# Fitting a minibinder to a DUF2383 protein

How does a small protein grip a surface that is greasy in one place and charged in the next? The target here, a DUF2383 domain-containing protein from Methylobacter, presents both on its helices. Nonpolar side chains and glycines lie near a stretch of acidic residues, and a 72-residue minibinder meets them with two helices of its own.

Target sequence: MHIETLNKLLKDELSSVETYQQVLEKIQEDATLGDAAYITPIYEEHKEAAASLQGQIRNLGGTPSEDSGAWGTWAEIVQGGANMLGKGAALKALQEGEKSGAEDYEEALQESDLPEEARSLIQTKLLPAQQSHIRTLERLLDVAAA

Starting binder: SSKARRREVRLSQIDFLLDLAFQLVDKIKAIASSSSDDDDDDDEEKIEELIKLIRIILKAITELIEELEEDQ

In silico complex, binder last:
């Protein structure tokens, strides 16, 4: 049960890593998405989150998922939104993905059998980082609308 | 409750995806209504890419609906 919960969170983070990696590659190719200074730290934090969850799963005797699940579709939505509708659509899609991940962290914290080390990791580091990403993307959206 | 919050988040995501899909349909309509002496093959290619993205969005909506049904 709790290994499945941690692997769900890991799949969320692996999806975020893939999505942000593609966004940063697009910025390098196109130079018109000038938010690299704000996006790169978010990407790095998702990589750190994935590594932390992998460590927790191994410490509990589980096997970390290598598969991001269905979130490859989300990466296509972010890229397609940027290409067809512009930067605002891409930023909004990124923010919705971050909100989904934050809800999954909040749901994990409601499980009474979550190991204390994993609970502490989520409460003090992973969820706050996710909430910070949502706020950063909100500011980027506000600038894009101005 | 956590079940209510999860439902609310999933419905919000569906709402966002539907709005995105409607914006893409508006793009198709704009291309179709502005077809003039411009290259029709370019317009068809753009419309095909927009339809492909709409299909991806609909798949994501379907998966979210399945998650809502599983919570029942």
């Amino acid at each position: 049960m709790h290994i499945e919960t941690l692997n769900k969170l890991l799949k969320d983070e692996l999806s975020s890593v893939e999505t942000y990696q593609q966004v940063l590659e697009k910025i390098q190719e196109d130079a018109t998405l000038g938010d690299a200074a704000y996006i790169t730290p978010i990407y790095e934090e998702h990589k750190e989150a994935a590594a932390s969850l992998q460590g927790q799963i191994r410490n509990l005797g589980g096997t970390p998922s290598e598969d991001s699940g269905a979130w490859g579709t989300w990466a296509e939505i972010v890229q397609g939104g940027a290409n067809m509708l512009g930067k605002g659509a891409a930023l909004k899609a990124l923010q919705e993905g971050e909100k989904s991940g934050a809800e999954d962290y909040e749901e994990a914290l409601q499980e009474s059998d979550l190991p204390e080390e994993a609970r502490s990791l989520i409460q003090t580091k992973l969820l706050p980082a996710q909430q910070s990403h949502i706020r950063t993307l909100e500011r980027l959206l506000d600038v894009a609308a101005a | 409750s956590s079940k209510a919050r999860r439902r609310e988040v999933r419905l919000s995501q569906i709402d966002f995806l539907l709005d995105l899909a409607f914006q893409l349909v508006d793009k198709i309509k704009a291309i179709a209504s502005s077809s003039s002496d411009d290259d029709d093959d370019d317009d068809e290619e753009k419309i095909e890419e927009l339809i492909k993205l709409i299909r991806i969005i609909l798949k994501a909506i379907t998966e979210l609906i399945e998650e809502l049904e599983e919570d029942q």

All structures and binding outcomes here are computed, with none measured in a lab. Each step mutates the baseline, the best design so far.

## Step 1: V9K

Problem: V9, on the binder's first helix, rests against target E103. Does lysine suit this acidic neighborhood?

Solution: Predicted affinity is about the same, so the baseline stays. K9 hydrogen-bonds to target S100 and forms a salt bridge with D104. However, binder R10 loses its own bridge to D104, so the gain may be only a trade.

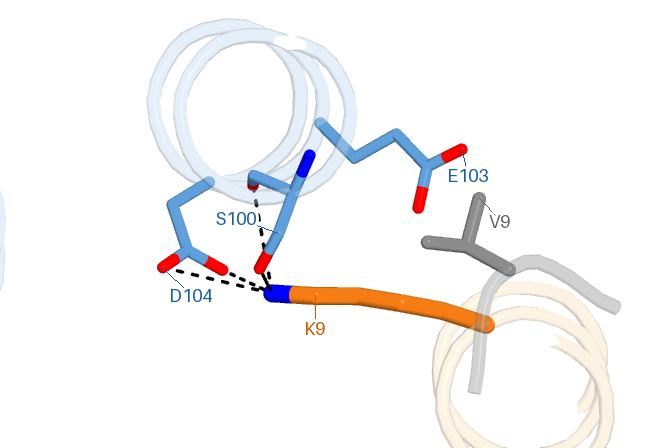
V9K beside target S100, E103 and D104, with the old side chain gray, the new one orange and target residues blue. These views use one predicted model apiece and draw its polar contacts as dashes; the description keeps to bonds found in a majority of the models.

## Step 2: F16I, L20K, Q23L, L50I

Problem: Binder F16 lies against target W74, K92, A93 and E96, while L20 and Q23 touch target L85 and L50 touches M84. What happens when all four change?

Solution: The variant is a far poorer predicted binder, with no reliable placement on the target. Losing a ring and putting charge beside a leucine are plausible costs, though neither is isolated.

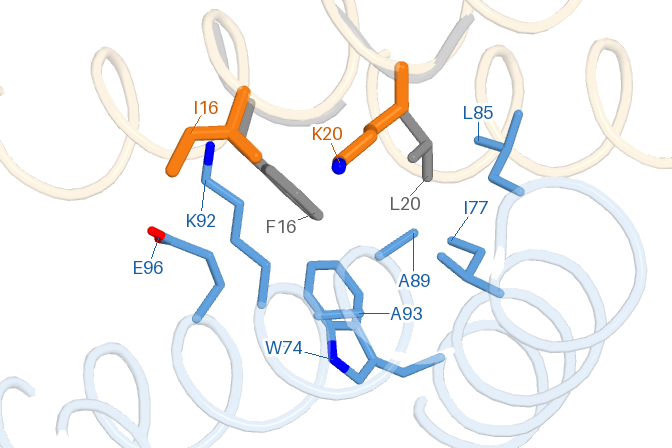
F16I and L20K, overlaid on the baseline pose, near target W74, L85 and E96.

## Step 3: I56N, A60Y

Problem: On the binder's second helix, I56 contacts target T73, E76 and I77, and A60 grazes T73 and I77. How do asparagine and tyrosine fare?

Solution: Predicted affinity is lower, and the docking becomes uncertain. Asparagine may give up nonpolar contact, or tyrosine may be too bulky.

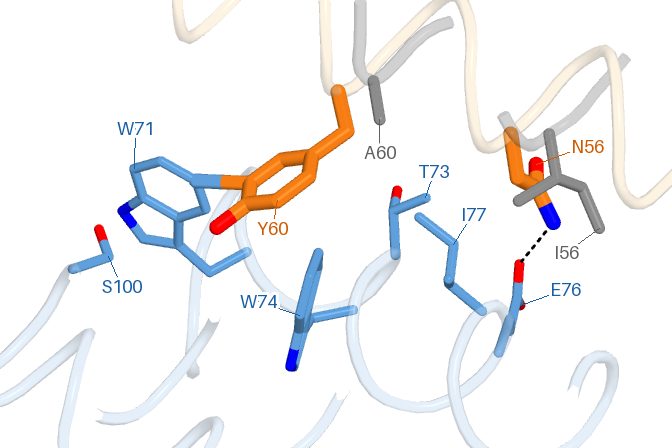
I56N and A60Y near target T73, E76 and I77.

## Step 4: F16P, K27L

Problem: Binder F16 sits by target W74 and A93, and K27 leans on target L85. What do proline and leucine do here?

Solution: This design is predicted to bind far more weakly and has no dependable pose. Proline is the likelier cause, since it removes the aromatic ring and interrupts helical hydrogen bonding.

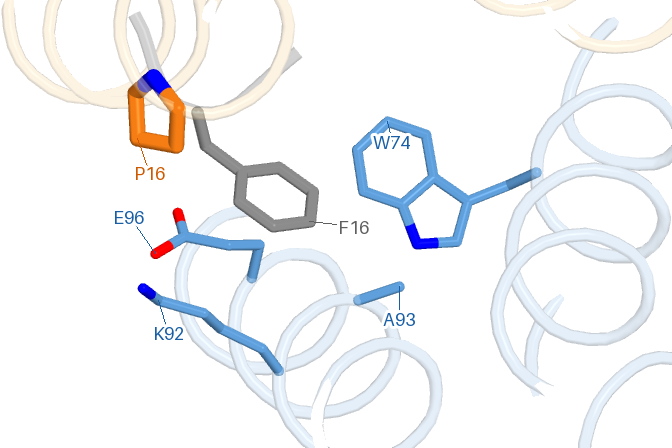
F16P, overlaid on the baseline pose, with target W74, K92, A93 and E96.

## Step 5: R5I, L50T

Problem: Binder R5 only brushes target E103 and E106, while L50 packs against target M84. Do isoleucine and threonine change the balance?

Solution: Predicted affinity hardly moves, and the baseline stands. I5 makes no lasting contact and T50 just reaches M84. Binder L24 now meets that methionine, perhaps compensating.

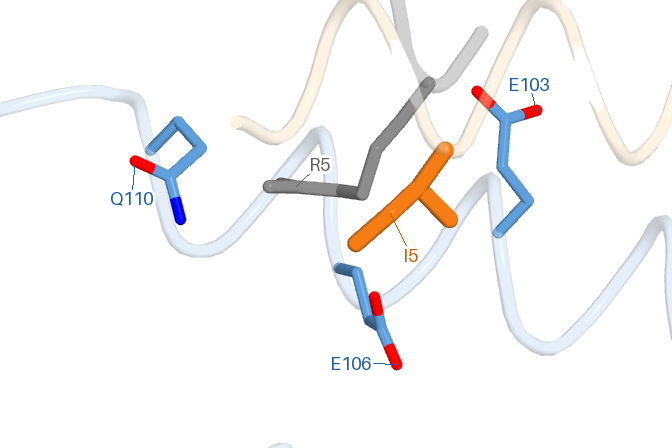
R5I near target E103, E106 and Q110.

## Step 6: S2I

Problem: S2, at the binder's tip, skims target E103, E107 and Q110. What does a larger, nonpolar side chain do?

Solution: It makes a comparable predicted binder and is not kept. I2 settles against target Q110, but a polar partner at the rim probably offers isoleucine little.

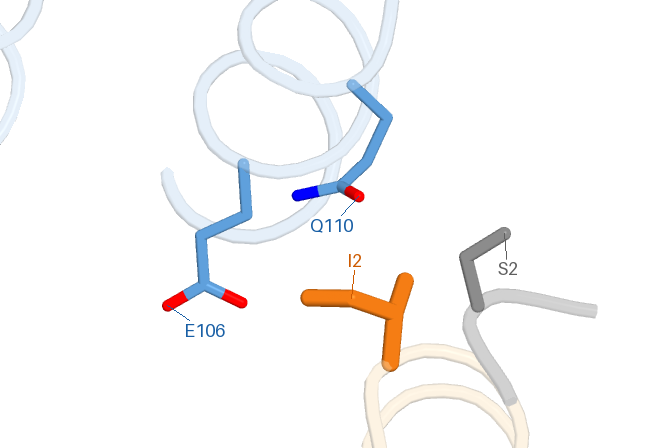
S2I beside target E106 and Q110.

## Step 7: L20V, L53Y

Problem: Binder L20 touches target L85, and L53 lies over target G80. Can one shrink while the other grows?

Solution: Predicted affinity is much lower, and no convincing complex emerges. Tyrosine may crowd the backbone at G80, although the shorter valine could contribute too.

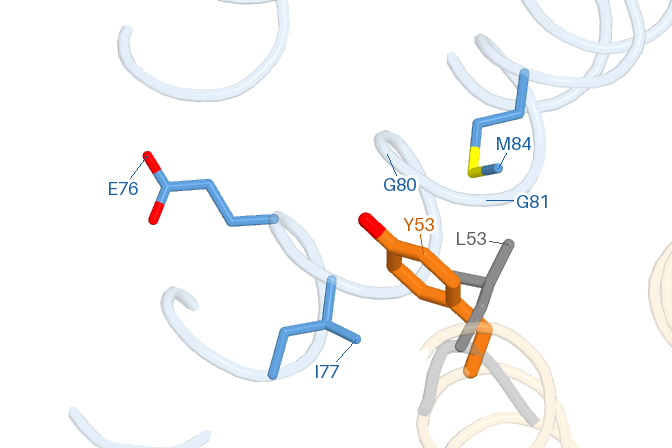
L53Y near target I77, G80, G81 and M84.

## Step 8: Q23L, A60L

Problem: Binder Q23 rests on target L85, and A60 is just within reach of target T73 and I77. Does leucine suit both positions?

Solution: The pair gives a far poorer predicted binder with an uncertain pose. The starting contacts do not explain why, and either mutation could be responsible.

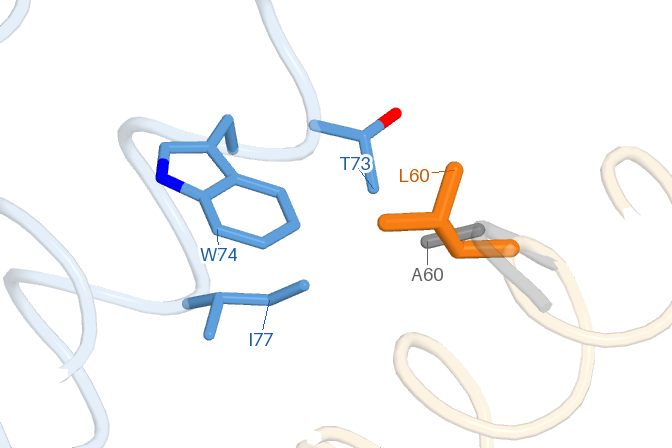
A60L near target T73, W74 and I77.

## Step 9: L24F, A32I

Problem: Binder L24 contacts target L85, while A32 has no regular partner on the target. What follows from enlarging both?

Solution: This variant is predicted to bind more tightly and becomes the baseline, carrying both mutations. F24 covers target G80, G81, M84 and L85, whereas I32 stays off the interface. Glycines leave open space on a helix, and the flat ring probably fills it.

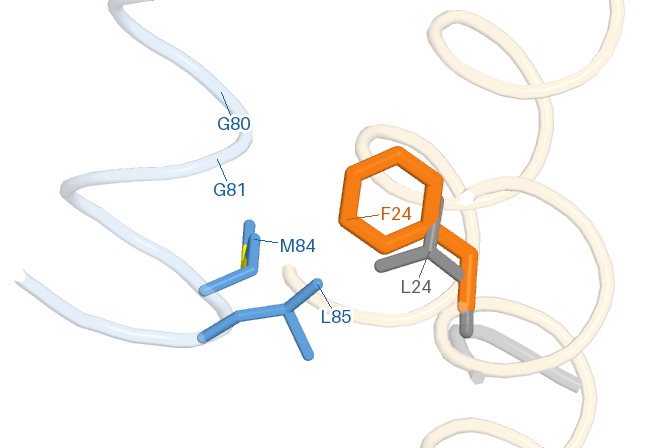
L24F with target G80, G81, M84 and L85.

## Step 10: L20F

Problem: Binder L20 now only grazes target I77, L85 and A89. What does a ring do here?

Solution: Predicted affinity is essentially unchanged, so leucine stays. F20 packs against all three, plus target G81 and A93. The contacts do not explain why that wider reach brings no gain.

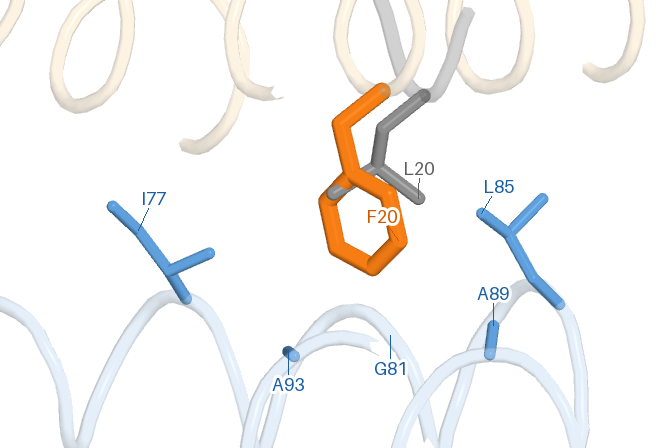
L20F among target I77, G81, L85, A89 and A93.

## Step 11: R6V, V9L, F16L, F24H

Problem: Binder R6 forms a salt bridge with target E107, V9 touches E103, F16 meets K92, A93 and E96, and F24 covers the glycine patch. How does replacing all four play out?

Solution: The design is predicted to bind much more weakly, and its placement is unreliable. It gives up a charge pair and both phenylalanines at once, so the cost cannot be divided among them.

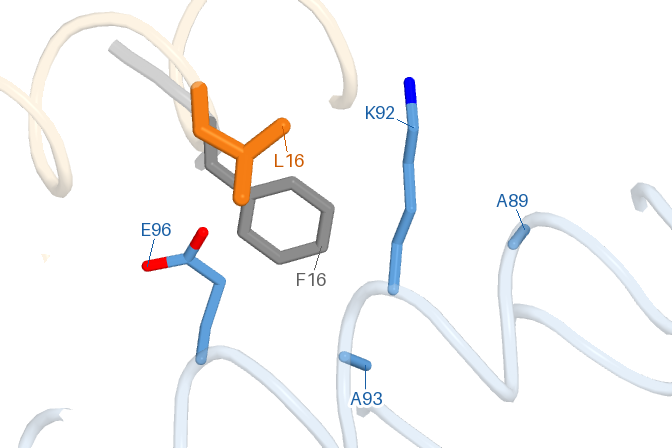
F16L, overlaid on the baseline pose, near target A89, K92, A93 and E96.

## Step 12: F16M

Problem: Binder F16 lies along target K92, A93 and E96. Can flexible methionine stand in for it?

Solution: The variant is a poorer predicted binder. M16 keeps only the contact with E96. This lone mutation suggests that the site needs the ring's broad face as well as its greasiness.

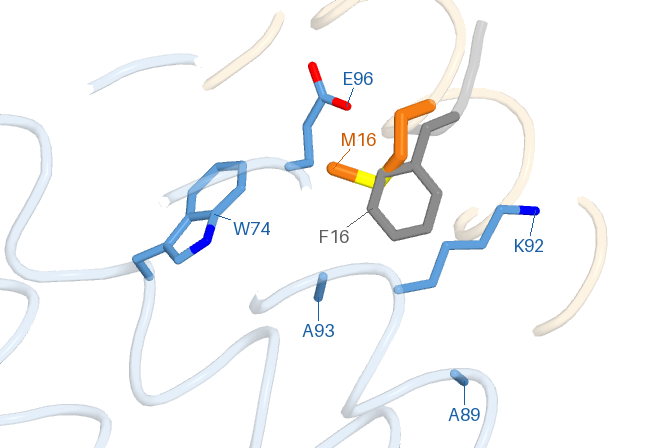
F16M near target W74, K92, A93 and E96.

## Step 13: S2A, R6I, Q23H, K52R

Problem: Binder S2 brushes target Q110 and Q23 touches L85, while R6 and K52 form salt bridges with target E107 and E76, respectively. What is the effect of swapping all four?

Solution: Predicted affinity is lower. A2, H23 and R52 keep their partners, but I6 lies against target E103 and E107 with no charge to offer. The missing bridge is a likely factor, though binder F24 also slips off target G80.

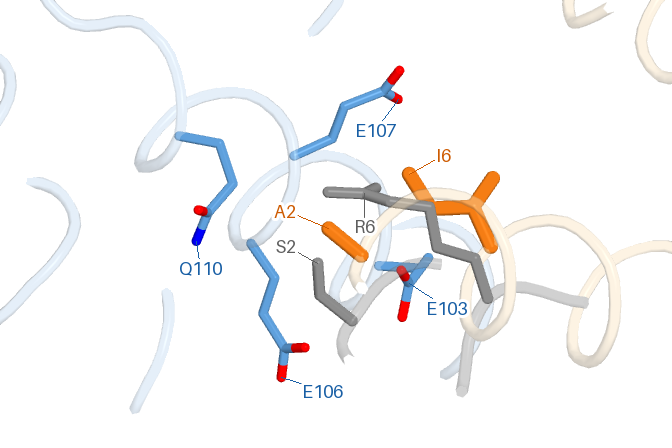
R6I and S2A near target E103, E106, E107 and Q110.

## Step 14: R5H, Q13M, Q23A, K27L

Problem: Binder R5 pairs with target E103 and E106, Q13 skims E96 and S100, Q23 touches L85, and K27 hydrogen-bonds to the backbone of M84. How does a less polar set compare?

Solution: It is predicted to bind about as tightly, leaving the baseline in place. H5 loses the salt bridges and A23 still touches target L85. M13 packs on target W74 and S100, and L27 on M84 and L85, possibly offsetting the lost polar bonds.

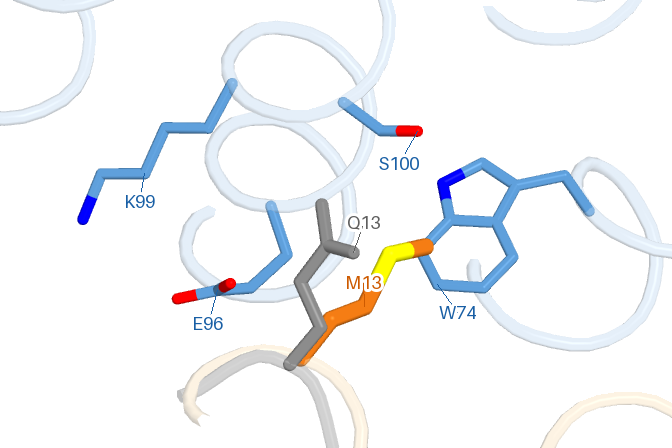
Q13M near target W74, E96, K99 and S100.

## Step 15: F24D, L53N

Problem: Binder F24 and L53 both contact target G80, with F24 also covering G81, M84 and L85. Does this patch accept polar partners?

Solution: Predicted affinity is far lower, with no trustworthy pose. Aspartate and asparagine would probably have to shed water here with little hydrogen bonding in return.

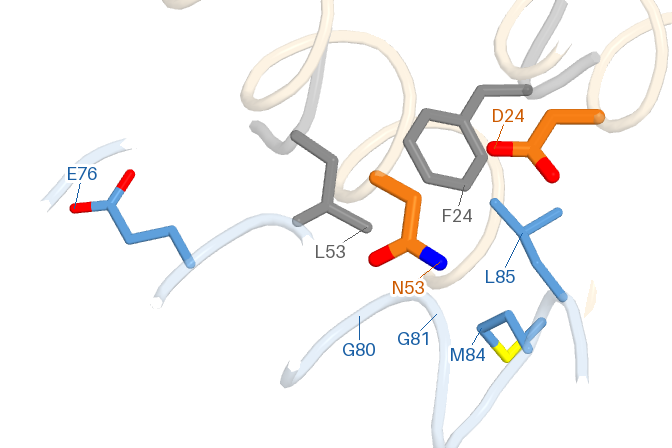
F24D and L53N near target G80, G81, M84 and L85.

## Step 16: I56Q

Problem: Binder I56 packs against target T73, E76 and I77, a mix of polar and nonpolar residues. How does glutamine fit?

Solution: The design is predicted to bind more weakly. Q56 gains a hydrogen bond to E76 but lets go of I77. The nonpolar contact seems worth more, in keeping with step 3.

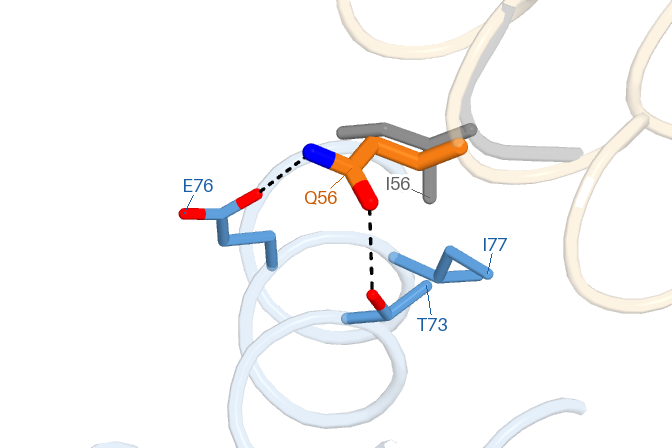
I56Q beside target T73, E76 and I77.

## Step 17: A60L

Problem: Binder A60 makes only glancing contact with target T73 and I77. What does leucine do without an accompanying mutation?

Solution: It gives a better predicted binder and the new baseline. L60 reaches target W71 and W74, while binder L64 gains W71 and F16 regains W74. Leucine likely fills space that alanine leaves beside the tryptophans. This casts suspicion on Q23L in step 8, although the baseline has changed since.

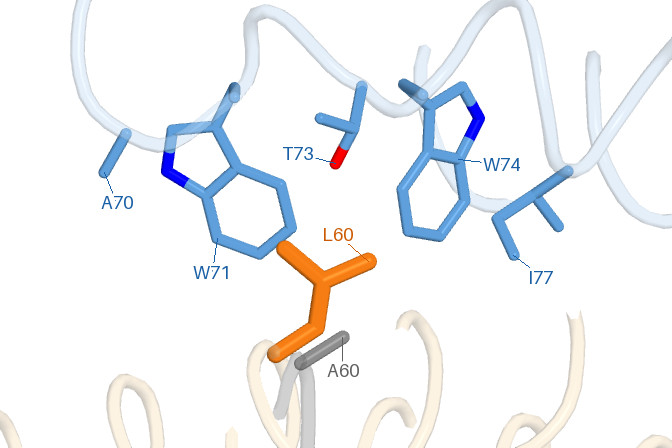
A60L near target W71, T73, W74 and I77.

## Step 18: V9K, R10H, I56L, L64I

Problem: Binder V9 touches target E103, and R10 bridges to target D104 and E107 while sitting near the like-charged K8. Binder I56 contacts target E76 and I77, and L64 meets W71. How do the four mutations combine?

Solution: Predicted affinity is higher, and all four enter the baseline. K9 takes over the bridge to D104, though it too is near K8, and H10 leaves the interface. L56 adds target T73, I64 keeps W71, and binder Q13 now reaches W71 as well. Removing R10 may relieve competition for D104, but no single mutation can be credited.

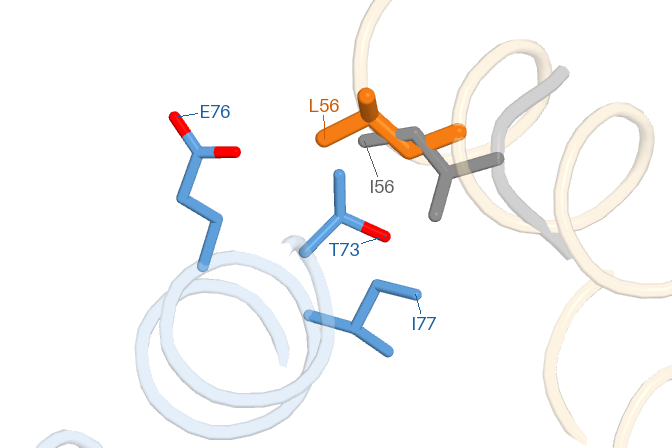
I56L with target T73, E76 and I77.

## Step 19: F24A, E49R

Problem: Binder F24 spans target G80, G81, M84 and L85, and E49 leans on M84. What happens with a smaller side chain at one and a reversed charge at the other?

Solution: The result is a poorer predicted binder. R49 still touches M84, but A24 scarcely reaches L85. Binder L20 and L53 pick up L85, apparently without making up for the missing ring.

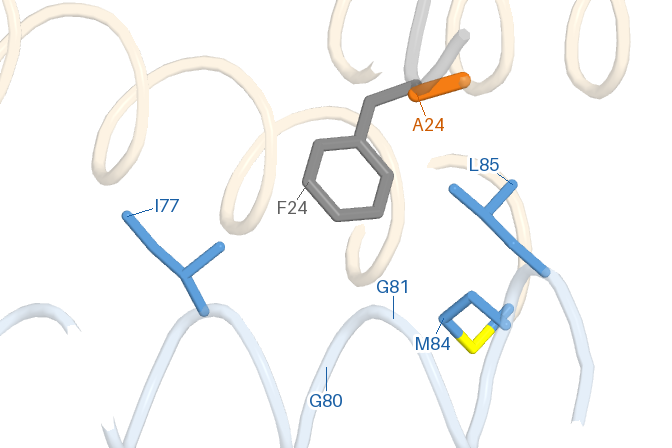
F24A near target I77, G80, G81, M84 and L85.

## What this target wants

The best design comes from step 18 and carries V9K, R10H, L24F, A32I, I56L, A60L and L64I. It is predicted to bind far more tightly than the start, with a confidently modelled interface.

Final binder: SSKARRREKHLSQIDFLLDLAFQFVDKIKAIISSSSDDDDDDDEEKIEELIKLIRLILKLITEIIEELEEDQ

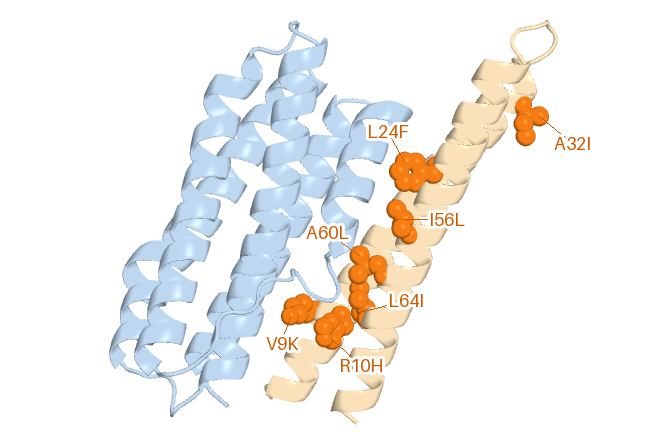
The final complex, with the target pale blue, the binder pale orange and side chains that differ from the start as orange spheres.

The predictions favor two phenylalanines on the binder's first helix: F16 against target W74, A93 and E96, and F24 over G80, G81, M84 and L85. On the second helix they favor aliphatic side chains, with L53 at target G80, leucine or isoleucine at 56 against I77, and L60 and I64 by W71.

At the target's acidic end, they favor positive charge, with binder R6 pairing with E107 and K9 with D104, though both are judged best in combination with other changes. Extra nonpolar bulk at binder positions 2 and 20 brings no predicted gain.

The predictions argue against removing either ring or making position 56 polar. More tentatively, since these were tried only alongside other mutations, they disfavor proline within the first helix, leucine at 23, and polar or bulky replacements for L53.